Designing a nanobody against a PRC-barrel domain protein

The target is a PRC-barrel domain-containing protein from Phyllobacteriaceae, possibly a single domain of it: MKSMSLVLAAAALASLSNVASAQTSTWVEVDDKTMVAPFNVDADRLEDMDVHNAAGQKIGEIEDVIGTDRAAATALVVDFDDQAGFGDRDDIIVPIERFSLDGVKLVLKDDAATVAAYEVYKD

The starting binder is a 119-residue nanobody: QVQLAETGGGLVQPGGARTLSCAASESISSFAIMGWYRQAPGKPRELVAEIRSDDDTIYGDSLKGRFTISRDNAANTVNLQMNNLAPEDTALYYCNARRGGKFGAEHYWGQGTQVTVSS

Predicted structure:
């Protein structure tokens, strides 16, 4: 008889594999004049932009635009304001798909619980 | 200890379809993000798809709209529907789950399931 709990049978040996250092993405800062396709602005323009939640409240600012090479942005580095409800979190890597550009404001779709799951950017 | 188990891999003919399933040892609602990654021999691991707790999704660039991630709360699984498979989709496919913890982000990985697309 197969149950949902039987799918867990390989747990002990799997956990050694589960922490595999197959984290292969190496982050680099994109060039200042690189056009960031989702927003149709260059990376330099995005740096220091304010980040807002869906309610229009400022929750932080962009510290950097990064990717796996200097010509293609795939994430933004956010410094969240201490009082914004995201905790004491600096320099968080957030996938570029989680933002929209509303005029001159970046709006983050993710809530604080989701942001807590993101990595810290180490330059 | 969180455990993730992938099923559904195997040999597939080009143009074929396959659904991968990831079962978790605790409620999938406890994770902020779950997803699928893959690694082909000699290549770095790459994102296939992620699903957030609000069901919003992100897909890797190389998929050409052929893959769909979904959540099945009743089965406690996250599933990846793969269509129109090609030899370049041959890889070990890993389930991943993430959430915030007291000392930073927690990442959990399954052992992976092999998908092989015959030439």

Residues are numbered sequentially along each chain, not by an antibody scheme. All structures and binding outcomes here are computed predictions, and none has been measured.

The site includes a charged patch of the target (E97, R98, K109, D110) and a less polar stretch (T114, A116, A117, Y118). In the binder's CDR2, R52 forms a salt bridge with target D110, hydrogen-bonds to Y118 and lies against the like-charged R98. Binder D56 pairs with target R98 and K109, and binder I58 rests on target E97 and R98. Binder I33 in CDR1 meets target T114 and Y118, while binder A105 in CDR3 meets target A117.

Each trial makes substitutions in the template, meaning the best design so far, and is compared with it.

Trial 1. What happens with D56S in CDR2 and G100P in CDR3?

Result: predicted affinity is lower. The variant cannot be placed reliably on the target. Serine lacks the charge that D56 uses to pair with target R98 and K109, and proline stiffens the loop where G100 skims target A116 and A117. Either could be responsible, and neither is kept.

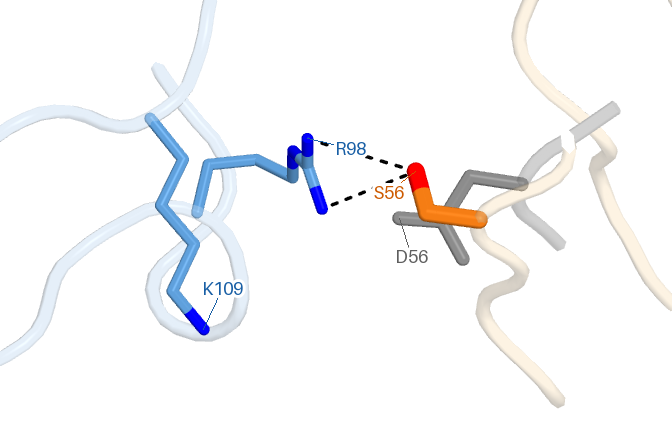
D56S is shown near target R98 and K109, with the old side chain gray, the new one orange and target residues blue. These views use one predicted model apiece and draw its polar contacts as dashes; only those that persist from model to model count as bonds in the text.

Trial 2. How does the binder fare with I33R in CDR1 and R99D in CDR3?

Result: predicted affinity is much lower. No dependable binding arrangement emerges. Arginine puts a long, charged side chain where I33 fits against target T114 and Y118, and R99D reverses a charge at the edge of target A117. Their effects cannot be separated, and the template stands.

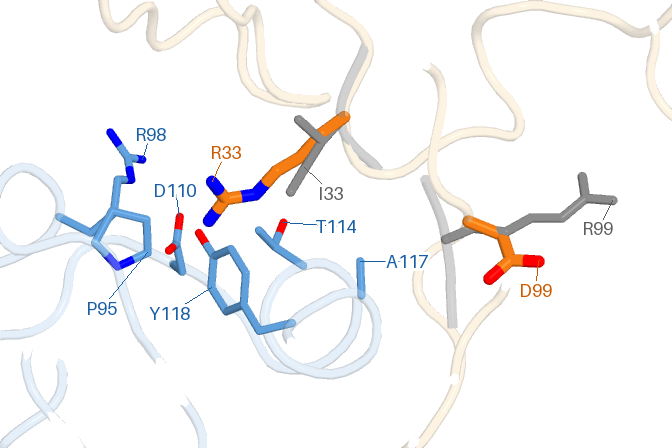
I33R and R99D, laid onto the earlier design's pose, appear with target P95, R98, D110, T114, A117 and Y118.

Trial 3. What does D56P do on its own?

Result: it is expected to hurt badly and is dropped. The position of the binder becomes uncertain. Proline cannot form the salt bridges to target R98 and K109, and its ring restricts the backbone, so both lost charge and a distorted CDR2 are plausible causes.

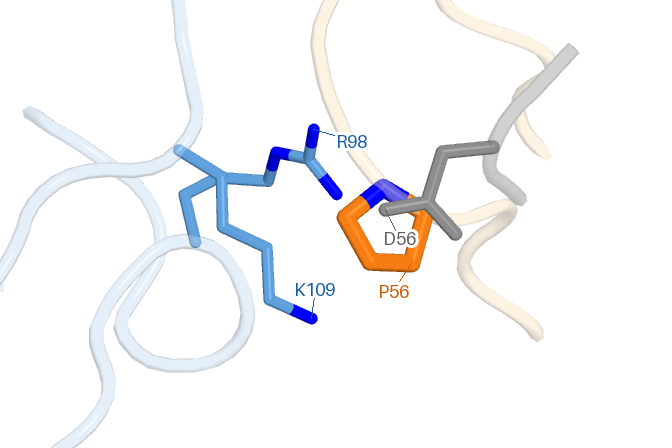
D56P, laid onto the earlier design's pose, appears beside target R98 and K109.

Trial 4. What follows from R52S in CDR2 with G100T in CDR3?

Result: predicted affinity falls sharply, so the template is unchanged. There is no trustworthy complex to inspect. Serine is probably too short to fill the space R52 occupies among target R98, D110 and Y118. However, the branched threonine replacing a flexible glycine could also account for the loss.

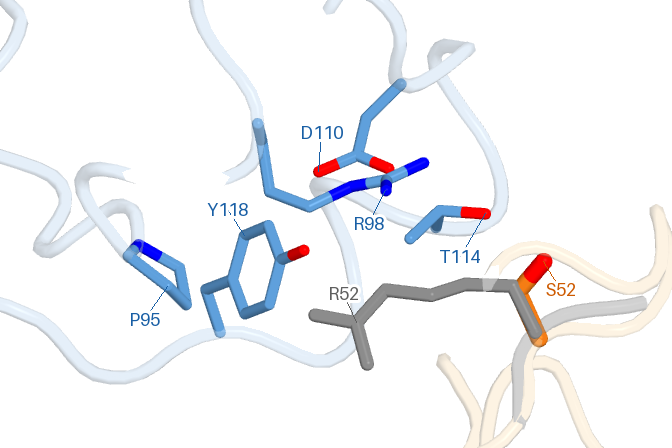
R52S, laid onto the earlier design's pose, is shown among target P95, R98, D110, T114 and Y118.

Trial 5. What if I33R is paired with A105N in CDR3?

Result: the pair is expected to hurt severely and is set aside. The binder finds no clear placement. Both substitutions replace nonpolar groups with polar ones, facing target T114 and Y118 at position 33 and target A117 at position 105. Burying polar groups without partners is costly, which may explain the result, though neither substitution is tested alone.

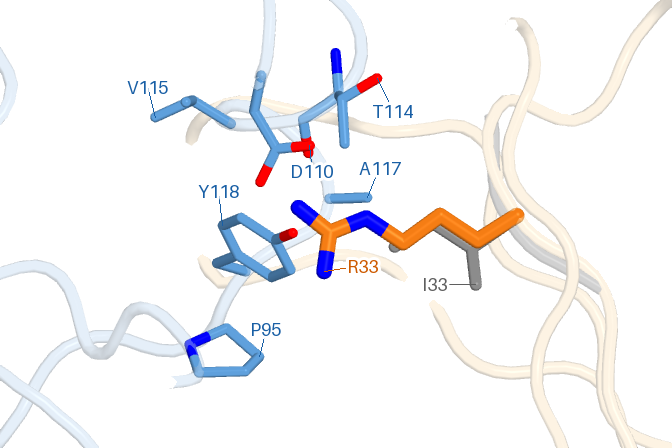
I33R, laid onto the earlier design's pose, is drawn with target P95, D110, T114, V115, A117 and Y118.

Trial 6. How do F103Y and A105V, both in CDR3, affect the design?

Result: predicted affinity is higher, and both enter the template. The binder shifts, and V105 keeps the contact that alanine makes with target A117. Valine's extra nonpolar surface may suit that small hydrophobic partner. Position 103 has no consistent target contact with either ring, but tyrosine could influence the loop's shape, so the gain belongs to the pair.

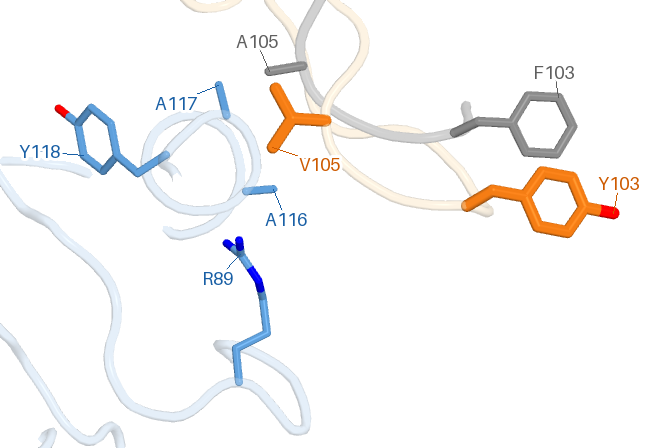
A105V and F103Y are shown with target R89, A116, A117 and Y118.

Trial 7. What comes of H107A in CDR3?

Result: predicted affinity is about the same, and H107 stays. The histidine has no lasting contact in this template. With alanine the binder moves, bringing A107 against target A20 and the framework residue Y37 against target A22. New contacts evidently need not add up to a predicted gain.

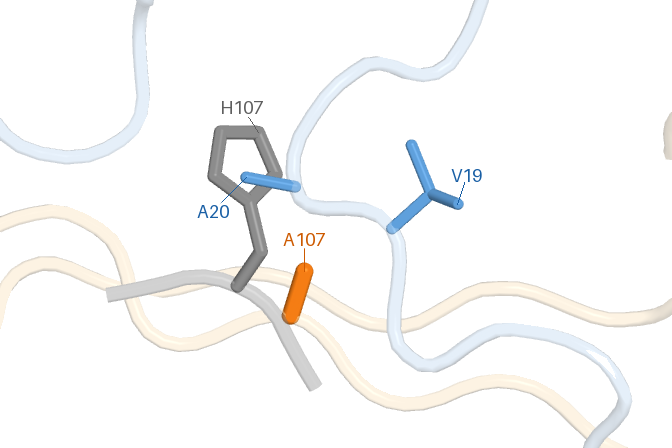
H107A is shown near target V19 and A20.

Trial 8. What is the effect of S53A and I58V in CDR2?

Result: they are expected to hurt and are not kept. I58 rests against target E97, whereas the shorter valine only grazes it. Position 53 loses its faint touch on target T114, and as the binder shifts, its I33 also leaves T114. Trimming these side chains seems to loosen the fit, though the share of each is unknown.

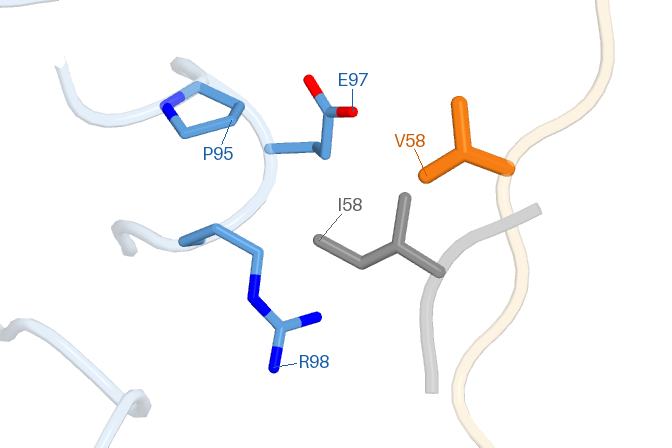
I58V is drawn beside target P95, E97 and R98.

Trial 9. Where does S29D in CDR1 lead?

Result: predicted affinity is essentially unchanged, and the template keeps serine. Although the binder's placement shifts, neither side chain engages the target consistently. The added charge probably has no partner to attract or repel.

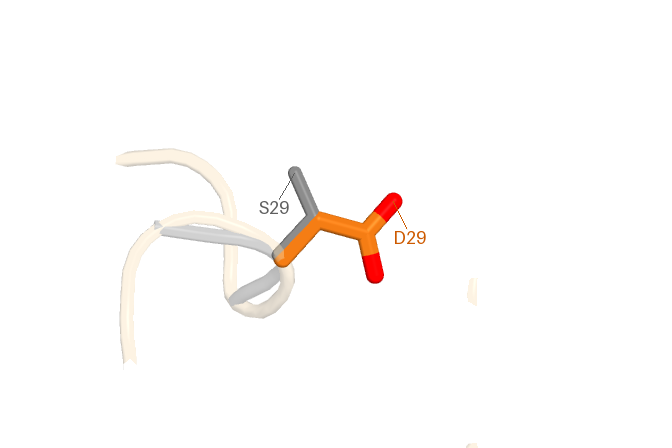
S29D is shown with the old binder laid onto the new pose and no target residue close enough to draw.

Trial 10. What does G100D in CDR3 do by itself?

Result: predicted affinity is far lower, so glycine stays. G100 only brushes target A116 and A117, yet the aspartate variant has no reliable binding position. There may be little room for a side chain, or the loop may need glycine's backbone freedom. Either idea also fits the losses in trials 1 and 4, which include proline and threonine here.

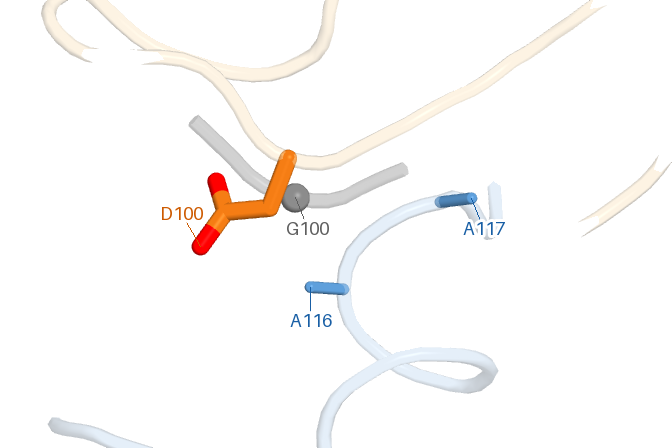
G100D is shown next to target A116 and A117.

Trial 11. How does the design respond to I58W in CDR2?

Result: the substitution is expected to hurt greatly and is discarded. Isoleucine lies against target E97, while tryptophan leaves the complex poorly defined, perhaps because its large ring does not fit. Together with the valine in trial 8, this suggests a space suited to a medium-sized side chain.

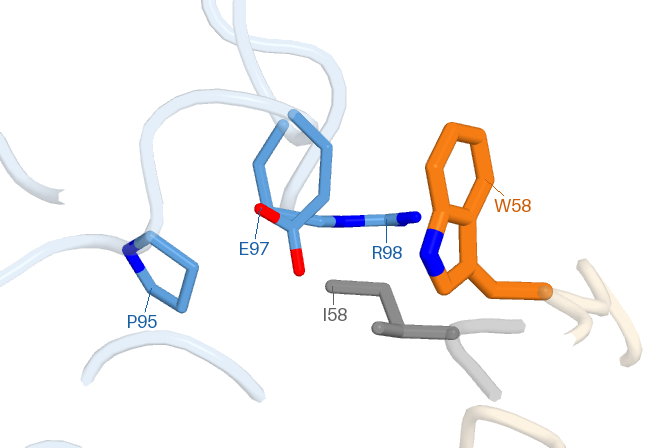
I58W appears with target P95, E97 and R98.

Trial 12. What about R52T in CDR2 together with R99K in CDR3?

Result: predicted affinity drops steeply, and neither is carried forward. No convincing complex forms in the prediction. Threonine, like serine earlier, probably cannot replace R52's reach to target R98 and Y118. Lysine preserves the charge at position 99, which only skims target A117, but its contribution cannot be excluded.

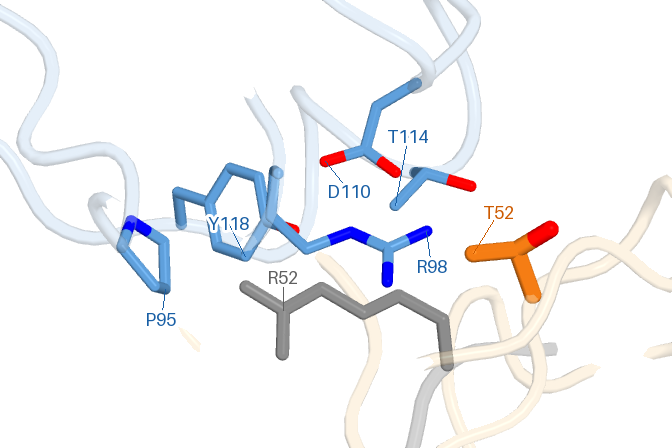
R52T is drawn among target P95, R98, D110, T114 and Y118.

Trial 13. What happens when CDR2 carries D56N?

Result: predicted affinity is lower, and D56 remains. Asparagine still lies against target R98 and hydrogen-bonds to it, but the salt bridges to R98 and K109 disappear and the binder shifts. Because asparagine is close to aspartate in shape, this points to the negative charge, which serine and proline also lack.

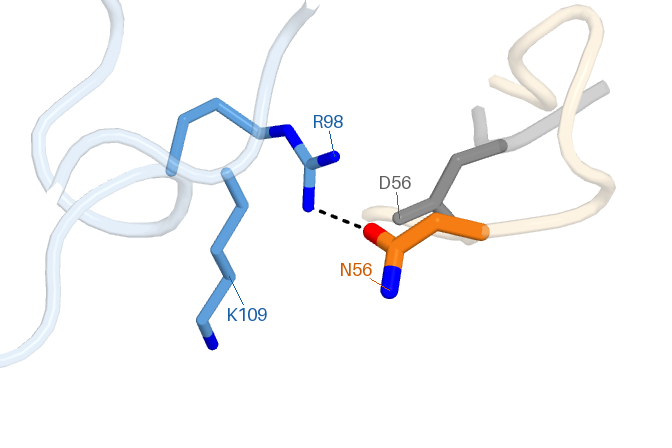
D56N is shown beside target R98 and K109.

Trial 14. What does R52F in CDR2 bring?

Result: it is expected to help and joins the template. R52 hydrogen-bonds to target Y118 but sits close to the positive target R98. Phenylalanine gives up that bond and nestles against target R98, T114 and Y118. It probably removes repulsion while supplying bulk that serine and threonine lack. As the binder shifts, its D54 gains a salt bridge to target K109 and its framework W109 reaches target A22, while its I33 leaves target T114.

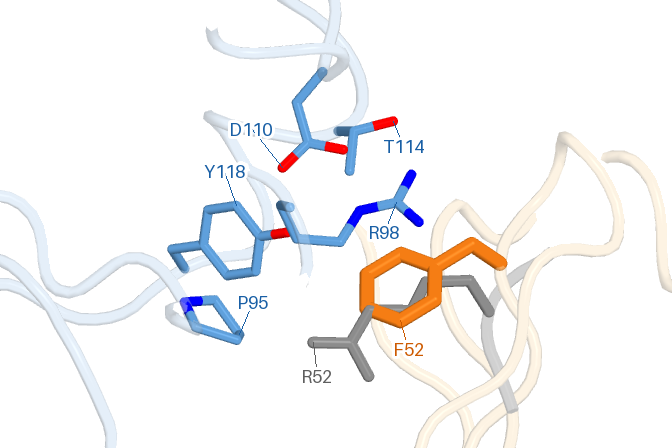
R52F is shown among target P95, R98, D110, T114 and Y118.

Trial 15. How do R98Y and R99W in the binder's CDR3 turn out?

Result: predicted affinity is much lower, and both arginines stay. Binder R98 lightly touches target A117, and binder R99 skims target A116 and A117. The aromatic variant cannot be positioned with confidence. Such faint contacts do not explain the loss, though the rings might disturb the loop.

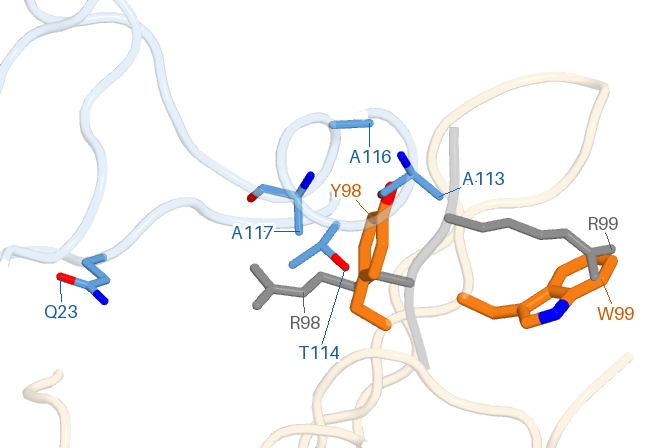
Binder R98Y and R99W appear with target Q23, A113, T114, A116 and A117.

Trial 16. What is the effect of F52R and V105A, which restore the starting residues?

Result: together they are expected to hurt substantially, and the template holds. R52 regains its bonds to target D110 and Y118 but again crowds the like-charged target R98. Alanine keeps target A117 but loses valine's contact with target E119. The binder shifts, and although its I33 returns to target T114, its D54 loses salt bridges to target R98 and K109. This agrees with trial 14 but does not isolate valine's role.

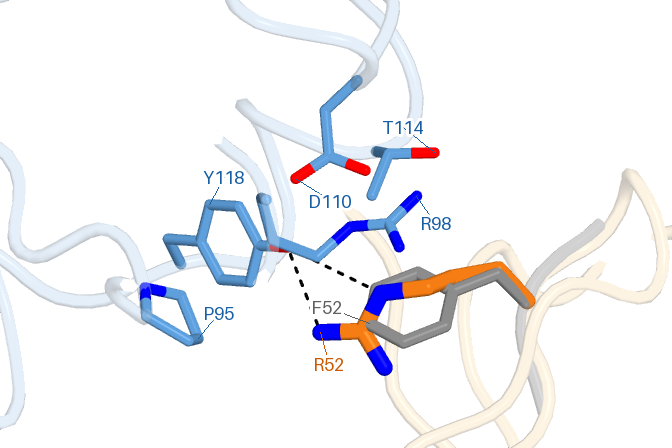
F52R is shown with the old binder laid onto the new pose, alongside target P95, R98, D110, T114 and Y118.

The best design overall comes from trial 14 and carries R52F, F103Y and A105V: QVQLAETGGGLVQPGGARTLSCAASESISSFAIMGWYRQAPGKPRELVAEIFSDDDTIYGDSLKGRFTISRDNAANTVNLQMNNLAPEDTALYYCNARRGGKYGVEHYWGQGTQVTVSS

Its predicted affinity is far higher than that of the start, and its modelled interface is moderately confident.

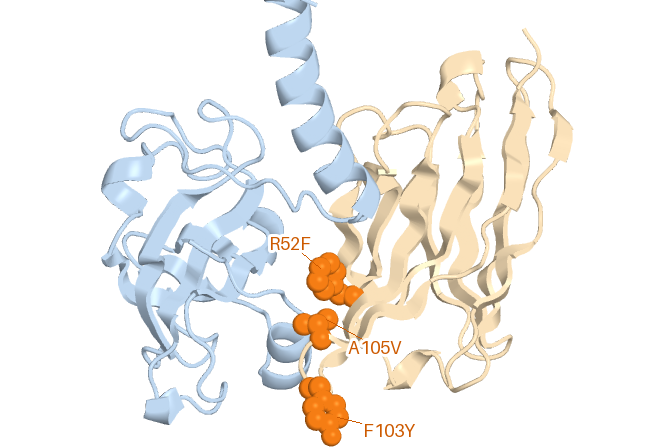
The whole final complex has the target in pale blue, the binder in pale orange and side chains that differ from the start as orange spheres.

For this target, the predictions favor an interface centered on CDR2. Binder position 52 does best with a large, uncharged aromatic ring against target R98, T114 and Y118. Aspartates at binder positions 54 and 56 pair with target R98 and K109, with the need for charge tested directly only at 56. Position 58 suits a medium-sized hydrophobic side chain against target P95 and E97.

Around that core, the favored design has nonpolar binder I33 on target Y118 and binder V105 on target A117 and E119, although these positions are only tested alongside others. Binder H107 hydrogen-bonds to target E119, and binder Y37 and W109 meet target A22. The predictions argue for keeping glycine at binder position 100 and against removing the charge at 56, placing tryptophan at 58 or returning a positive charge to 52. On the weaker evidence of paired substitutions, they also disfavor small polar residues at 52, arginine at 33 and bulky aromatics at binder positions 98 and 99.